Reshaping a nanobody against a DUF2948 protein

A lone proline, set in a loop beside strands of mixed greasy and charged residues, marks the site on the target, a DUF2948 domain-containing protein from Candidatus Pelagibacterales (possibly one domain of it).

Target sequence: MKLNAIDTEELKIIATVLQDGLIEVNDVKYLPSIRTFVVMITRFMWEEKIVNKTNYRTKAVLVFEDVLAAHARNIDQMDKAKVLELLTFNFYYNKSKNIEIELLFNNDATIKLETEVVQAKLEDQGEPWTVDEINKNNDT

Starting nanobody: QVQLVESGGGLVQPGRSLRLSCAASGYNFSNAFMAWYRQAPGKQRELVASILLSIYTKYADSVKGRFTISRDNGKNTVYLQMNSLKPEDTAVYYCNVIDSDYWGQGTQVTVSS

Folding the sequences together gives this model.
Amino acid sequence: MKLNAIDTEELKIIATVLQDGLIEVNDVKYLPSIRTFVVMITRFMWEEKIVNKTNYRTKAVLVFEDVLAAHARNIDQMDKAKVLELLTFNFYYNKSKNIEIELLFNNDATIKLETEVVQAKLEDQGEPWTVDEINKNNDT
Amino acid sequence: QVQLVESGGGLVQPGRSLRLSCAASGYNFSNAFMAWYRQAPGKQRELVASILLSIYTKYADSVKGRFTISRDNGKNTVYLQMNSLKPEDTAVYYCNVIDSDYWGQGTQVTVSS
Repeated sequence: MKLNAIDTEELKIIATVLQDGLIEVNDVKYLPSIRTFVVMITRFMWEEKIVNKTNYRTKAVLVFEDVLAAHARNIDQMDKAKVLELLTFNFYYNKSKNIEIELLFNNDATIKLETEVVQAKLEDQGEPWTVDEINKNNDT
Repeated sequence: QVQLVESGGGLVQPGRSLRLSCAASGYNFSNAFMAWYRQAPGKQRELVASILLSIYTKYADSVKGRFTISRDNGKNTVYLQMNSLKPEDTAVYYCNVIDSDYWGQGTQVTVSS
């Protein structure tokens, strides 16, 4: 799968595709010198579940361009092997008329990106693999 | 003790190709965030191409469709394939680990009739 987003409506489509995606803290990188935010994500292939009733995951790269700042909340950046579950994106314009894009994860973890425009790309990488169903383990 | 060494520059006619290499030593090149910059005489250094996580590439508009960045992690090397070279591409080309002080010494590319 290869998706581009240049507005918030297209970015919502990317958010839907990435629902319940798994991200290691070590696979999140802000590169301020090139104003780029990069995430390697293990996404659940919802399209395969719906069409073929198969449970696949694949690696994907999510990239945001024109990123002026990146801020994490409730994420221990020293815990590099910690896995975050991506829930959705939020968007709003700030007082400077820049766009705030919030990546919302489980356990109230967030990453907030300040961007000049919406410019994002999602691209699947490598071969998918089968998994058990998405476990919604109770906390017991 | 980190060293980046560019090679493959030279004098070529317009329309020809060159392949630049950037070999790293003293550094574990598992870092996927590499870039090529260039600096022409009297101009500011500019980003030419970047490669992130071995799979995400980005190019300056002036080189899109002509230049390709790639890497060989087994050889700890990043490449810049430069096709359809123009006189405007004449510059010293540098490789860099993005957001670091690690720079190569540069390799001269001259495109002239």

Residues are numbered sequentially along each chain, without an antibody scheme. Every structure and outcome here came from computation, and nothing was measured at the bench. The starting nanobody could not be placed reliably on the target. Each step modified the best design so far and was compared with it.

1. D99M replaced an aspartate in the binder's CDR3, which had no assignable partners, with a flexible hydrophobic side chain. It was predicted to be deleterious. The binder still had no dependable placement, so contacts could not explain the result.

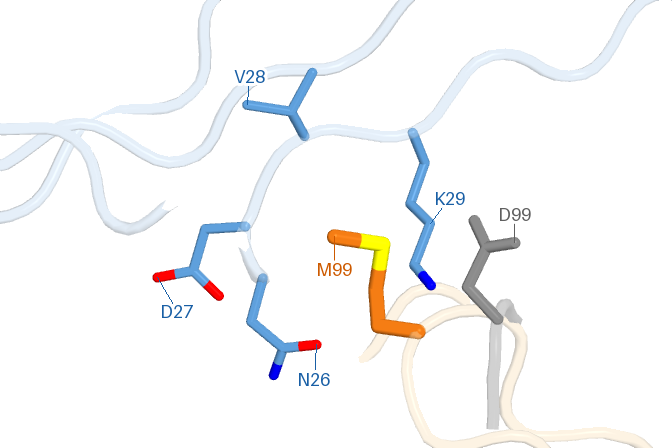
D99M near target D27, V28 and K29, with the old side chain gray, the new one orange and target residues blue. These views use one predicted model apiece and draw its polar contacts as dashes; the text follows the consensus of the predictions, so the two can differ.

2. D99Y put an aromatic ring in place of the same unassigned aspartate. This came out behind in the prediction. The docking remained uncertain, offering no structural reason, and D99 stayed.

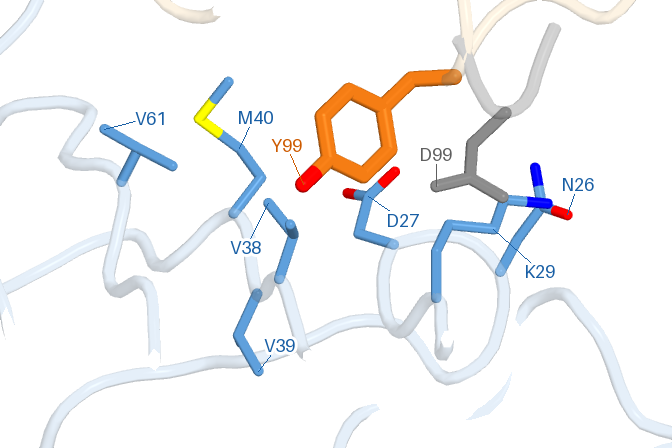
D99Y with target D27, K29, V38 and M40.

3. Y56F removed the hydroxyl from a CDR2 tyrosine whose partners were likewise unknown. The replacement was predicted to be beneficial and was carried forward. The binder now had a credible placement, with F56 against target V61, V63, K121, L122 and E123. The valines and the aliphatic stems of the charged residues probably form a patch that suits a plain ring.

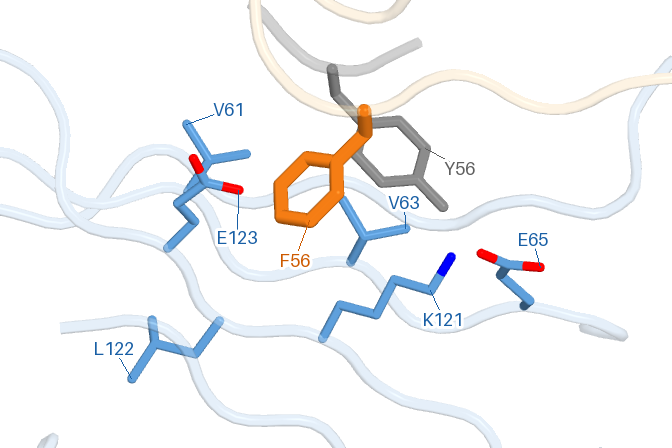
Y56F with target V61, V63, K121, L122 and E123.

4. F33Q made a polar residue of the CDR1 phenylalanine lying against target K29 and L31. The variant was predicted to bind more tightly and was kept. Q33 still touched L31. Binder L52 and L53 gained target V38, and L53 also reached V39, while binder I55 lost V61 and E123. Removing the bulky ring may have let CDR2 settle differently against the strands.

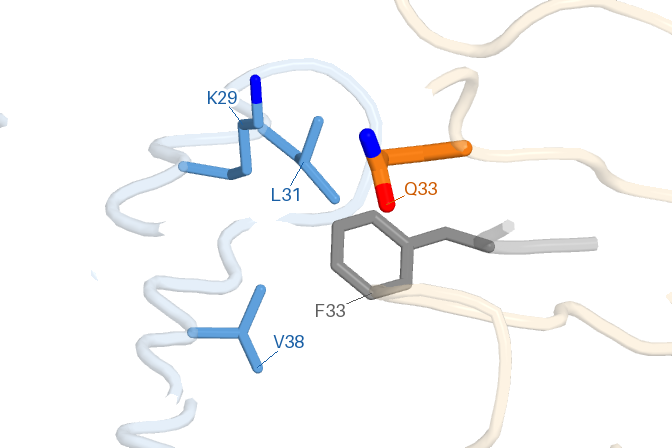
F33Q with target K29, L31 and V38.

5. L53G/I55V trimmed two CDR2 side chains. L53 had spread over target D27, K29, V38, V39 and M40, and I55 had touched Q125. The pair came out ahead in the prediction and was retained. The binder shifted, leaving G53 only grazing M40, V61 and Q125, and V55 against V61 and E123. Binder N31 gained a hydrogen bond to target D27, the S54 backbone gained one to target Q125, and L52 traded target L31 for V63. Less bulk plausibly allowed a better seating, though neither replacement can be credited alone.

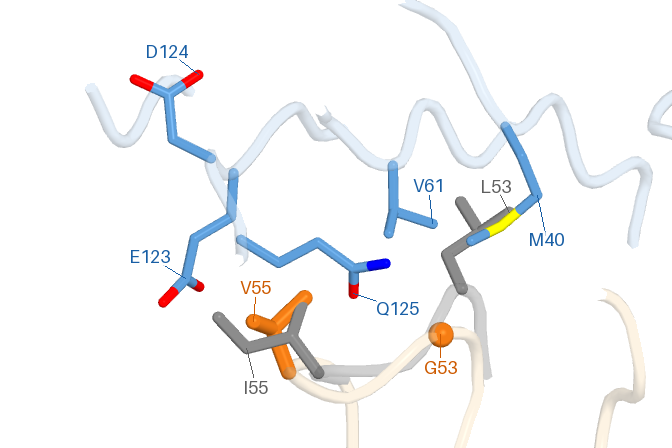
L53G/I55V with target M40, V61, E123 and Q125.

6. S54P introduced proline where the CDR2 backbone hydrogen-bonded to target Q125. This was predicted to be very harmful. P54 still touched Q125, but the bond was gone. Proline lacks an amide hydrogen and restricts the backbone, and either could account for the loss.

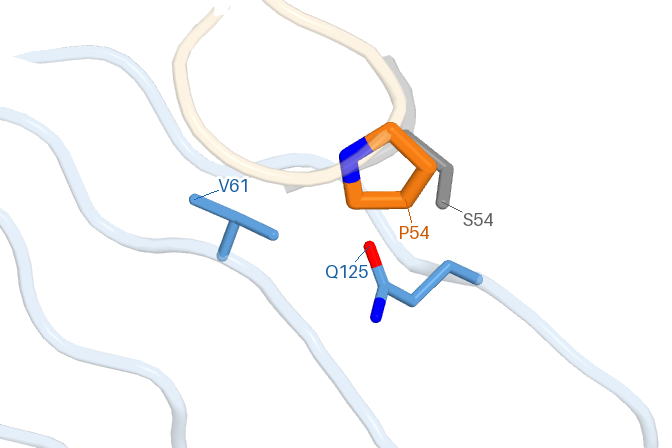
S54P with target V61 and Q125.

7. S54R gave that serine, anchored to target Q125 through its backbone, a long, positively charged side chain. It was predicted to be neutral, and serine was left in place. R54 preserved the bond, added one to the Q125 backbone and lay against that residue. The extra contacts brought no gain, suggesting that the main chain mattered most here.

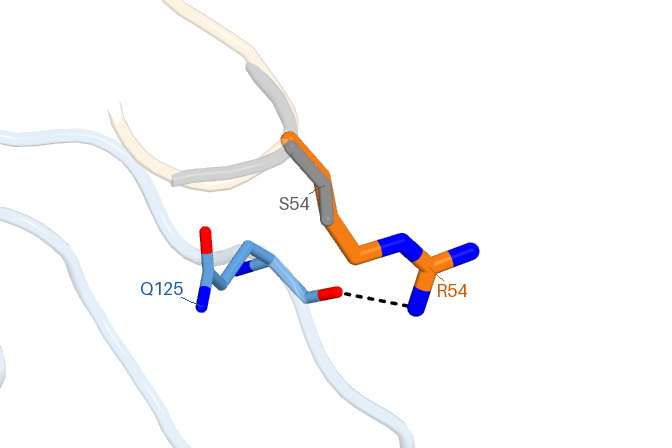
S54R with target Q125.

8. S50G removed the side chain of a CDR2 serine that had no consistent contact with the target. The replacement was predicted to be helpful and joined the best design so far. G50 made no steady contact either, but binder K58 now leaned on target I34. The effect was presumably indirect, perhaps through extra room or flexibility, and the contacts do not settle the cause.

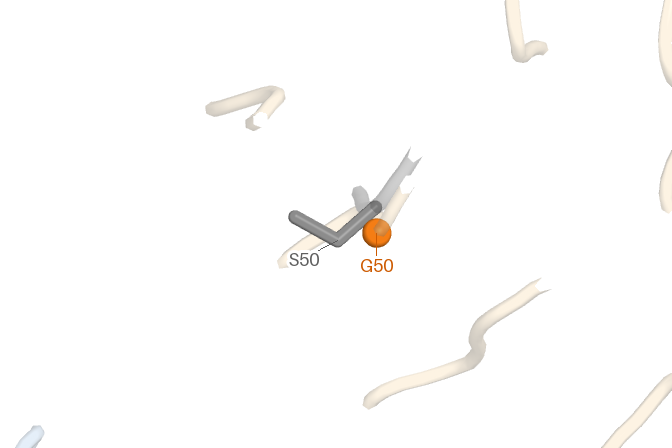
S50G, with no target residue close enough to be drawn.

9. D99P altered the CDR3 aspartate, which by now rested against target L31, P32 and S33 and hydrogen-bonded to both the side chain and backbone of S33. The variant was predicted to bind far more weakly. It could no longer be docked reliably. Proline cannot supply the carboxylate's hydrogen bonds and may also have distorted CDR3.

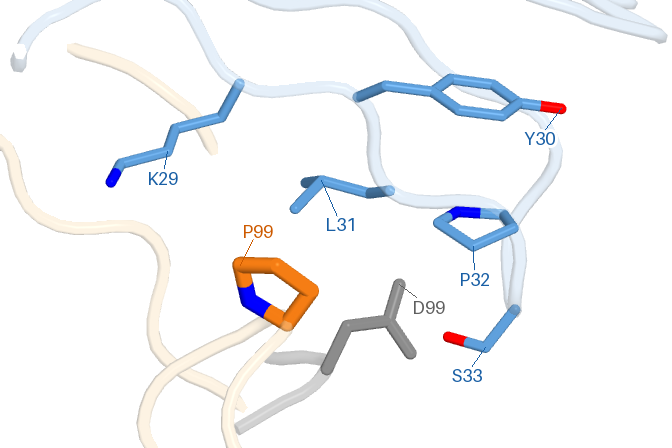
D99P with target L31, P32 and S33.

10. G53P/F56M stiffened the CDR2 glycine that brushed target M40, V61 and Q125, and put a flexible chain in place of the ring on V61, V63 and K121 to E123. Together they came out far behind in the prediction. No trustworthy arrangement remained. A constrained backbone, the missing ring or both could have been responsible.

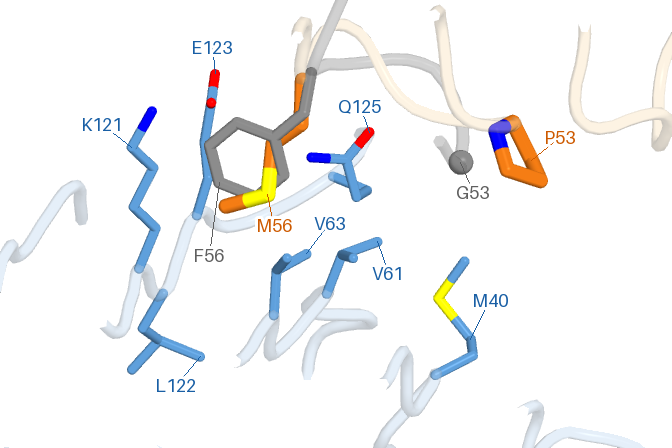
G53P/F56M with target M40, V61, V63, K121 and Q125.

11. D99E lengthened the aspartate bonded to target S33 by one methylene, keeping its charge. It was predicted to be strongly deleterious. The binder's position became uncertain, which suggests that negative charge was insufficient and that the carboxylate needed aspartate's shorter reach.

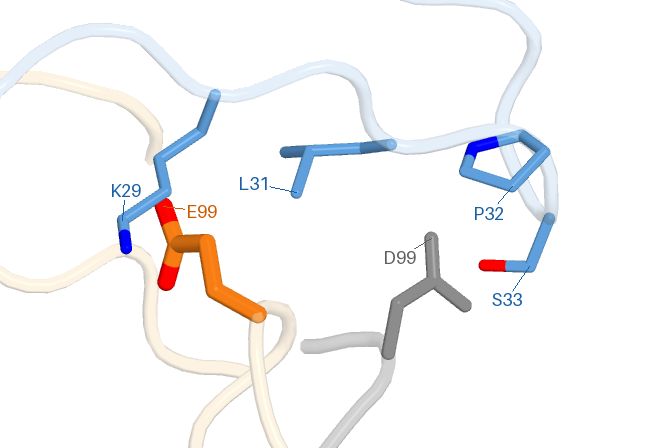
D99E with target K29, L31, P32 and S33.

12. N31M/L52F replaced the CDR1 asparagine hydrogen-bonded to target D27 and enlarged the CDR2 leucine on target V38 and V63. Much weaker binding was predicted. The complex lost its defined geometry. Methionine cannot donate that hydrogen bond, and phenylalanine may have crowded the valines, but their effects could not be separated.

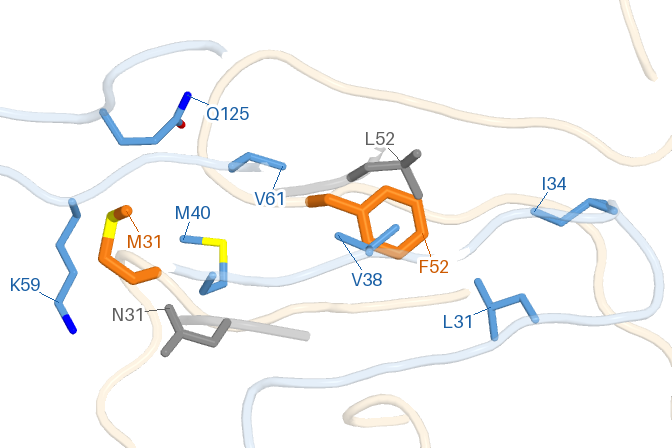
N31M/L52F with target L31, V38, M40 and V61.

13. D99Y was tried again, now with the aspartate seated against target L31, P32 and S33. The change was predicted to be severely harmful. The binder had no reliable placement, probably because a large ring could not reproduce the short-range bonds to S33.

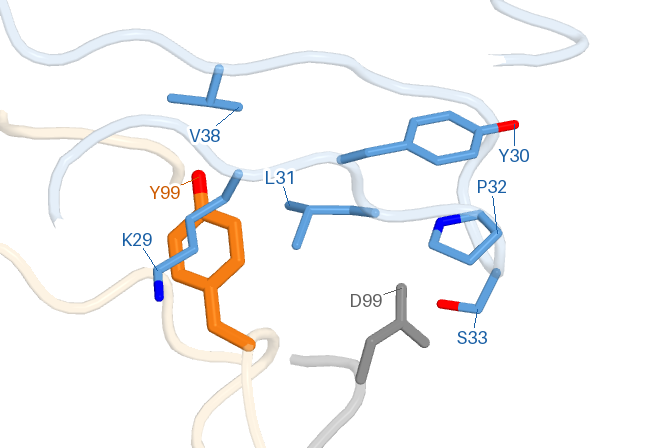
D99Y with target Y30, L31, P32 and S33.

14. F56L substituted a smaller aliphatic side chain for the CDR2 ring covering target V61, V63 and K121 to E123. This variant was predicted to bind more weakly. L56 held most of the patch but missed L122, while binder N31 lay less snugly against target D27 and binder V55 lost V61. Leucine apparently filled the space less well.

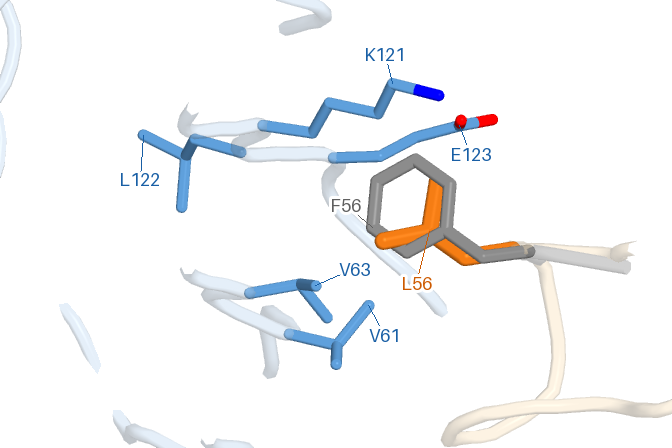
F56L with target V61, V63, K121, L122 and E123.

15. F56W placed a larger ring system on the patch formed by target V61, V63 and K121 to E123. In the prediction it came out far behind. The binder moved, and W56 touched T36, V61 and V63 but left the K121 to E123 strand. Binder N31 lost target D27, hydrogen bond included, and Q33 lost target V38. The indole was probably too large for the existing fit.

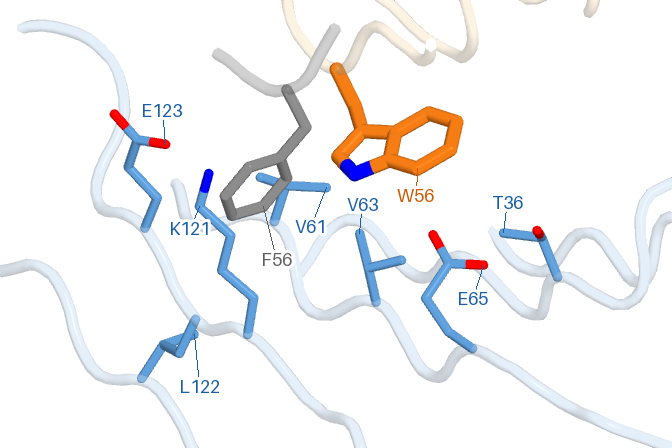
F56W with target T36, V61, V63 and K121.

16. D99N exchanged the carboxylate bonded to target S33 for an uncharged amide of nearly the same size. It was predicted to be highly deleterious. Again the docking became unreliable. Shape alone seemed insufficient, and the target loop may favor a charged group whose oxygens can both accept hydrogen bonds.

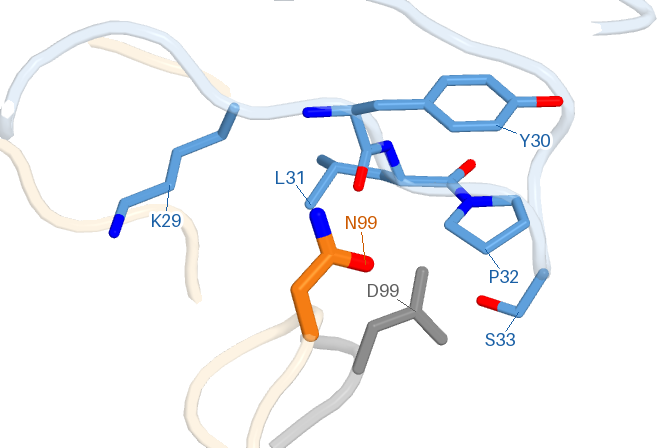
D99N with target L31, P32 and S33.

17. F56Y restored the hydroxyl to the ring lying on target V61, V63 and K121 to E123. This was predicted to be harmful. Y56 kept V63 and K121 and hydrogen-bonded to E65, but lost V61, L122 and E123. Binder K58 swapped target I34 for a hydrogen bond to T36, V55 lost V61, and N31 sat less closely against D27. Satisfying the hydroxyl may have drawn the ring off its patch, at a cost the new bonds did not repay.

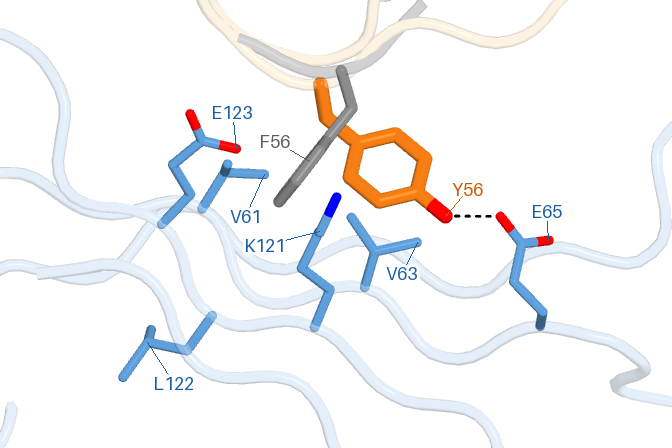
F56Y with target V61, V63, E65 and K121.

The best design overall came from step 8 and carried F33Q/S50G/L53G/I55V/F56F's parent replacement Y56F. It came out far ahead of the start in the prediction, with a confidently modelled interface.

Final nanobody: QVQLVESGGGLVQPGRSLRLSCAASGYNFSNAQMAWYRQAPGKQRELVAGILGSVFTKYADSVKGRFTISRDNGKNTVYLQMNSLKPEDTAVYYCNVIDSDYWGQGTQVTVSS

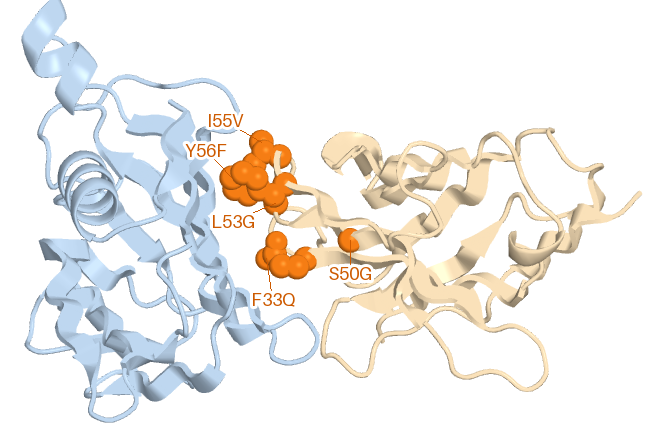
The final complex, with the target pale blue, the binder pale orange and side chains that differ from the start as orange spheres.

Against this target, the predictions favored two anchors. One was phenylalanine at binder position 56, covering target V61, V63 and K121 to E123, where leucine, tyrosine and especially tryptophan fared worse. The other was aspartate at binder position 99, hydrogen-bonded to target S33, where even glutamate and asparagine were poor substitutes.

Around them, the predictions favored a compact CDR2, with glycine at 50, the G53/V55 pair, and serine or arginine at 54 keeping a backbone bond to target Q125. Glutamine was preferred to phenylalanine at binder position 33, against target L31 and V38. The modelled interface also used binder N31 on target D27, L52 on V38 and V63, I98 on L31 and I34, and a salt bridge from K58 to target E65, though none of these was tested alone. The predictions argued against proline at 54 or 99, extra bulk at either anchor, and trading good hydrophobic fit for another hydrogen bond.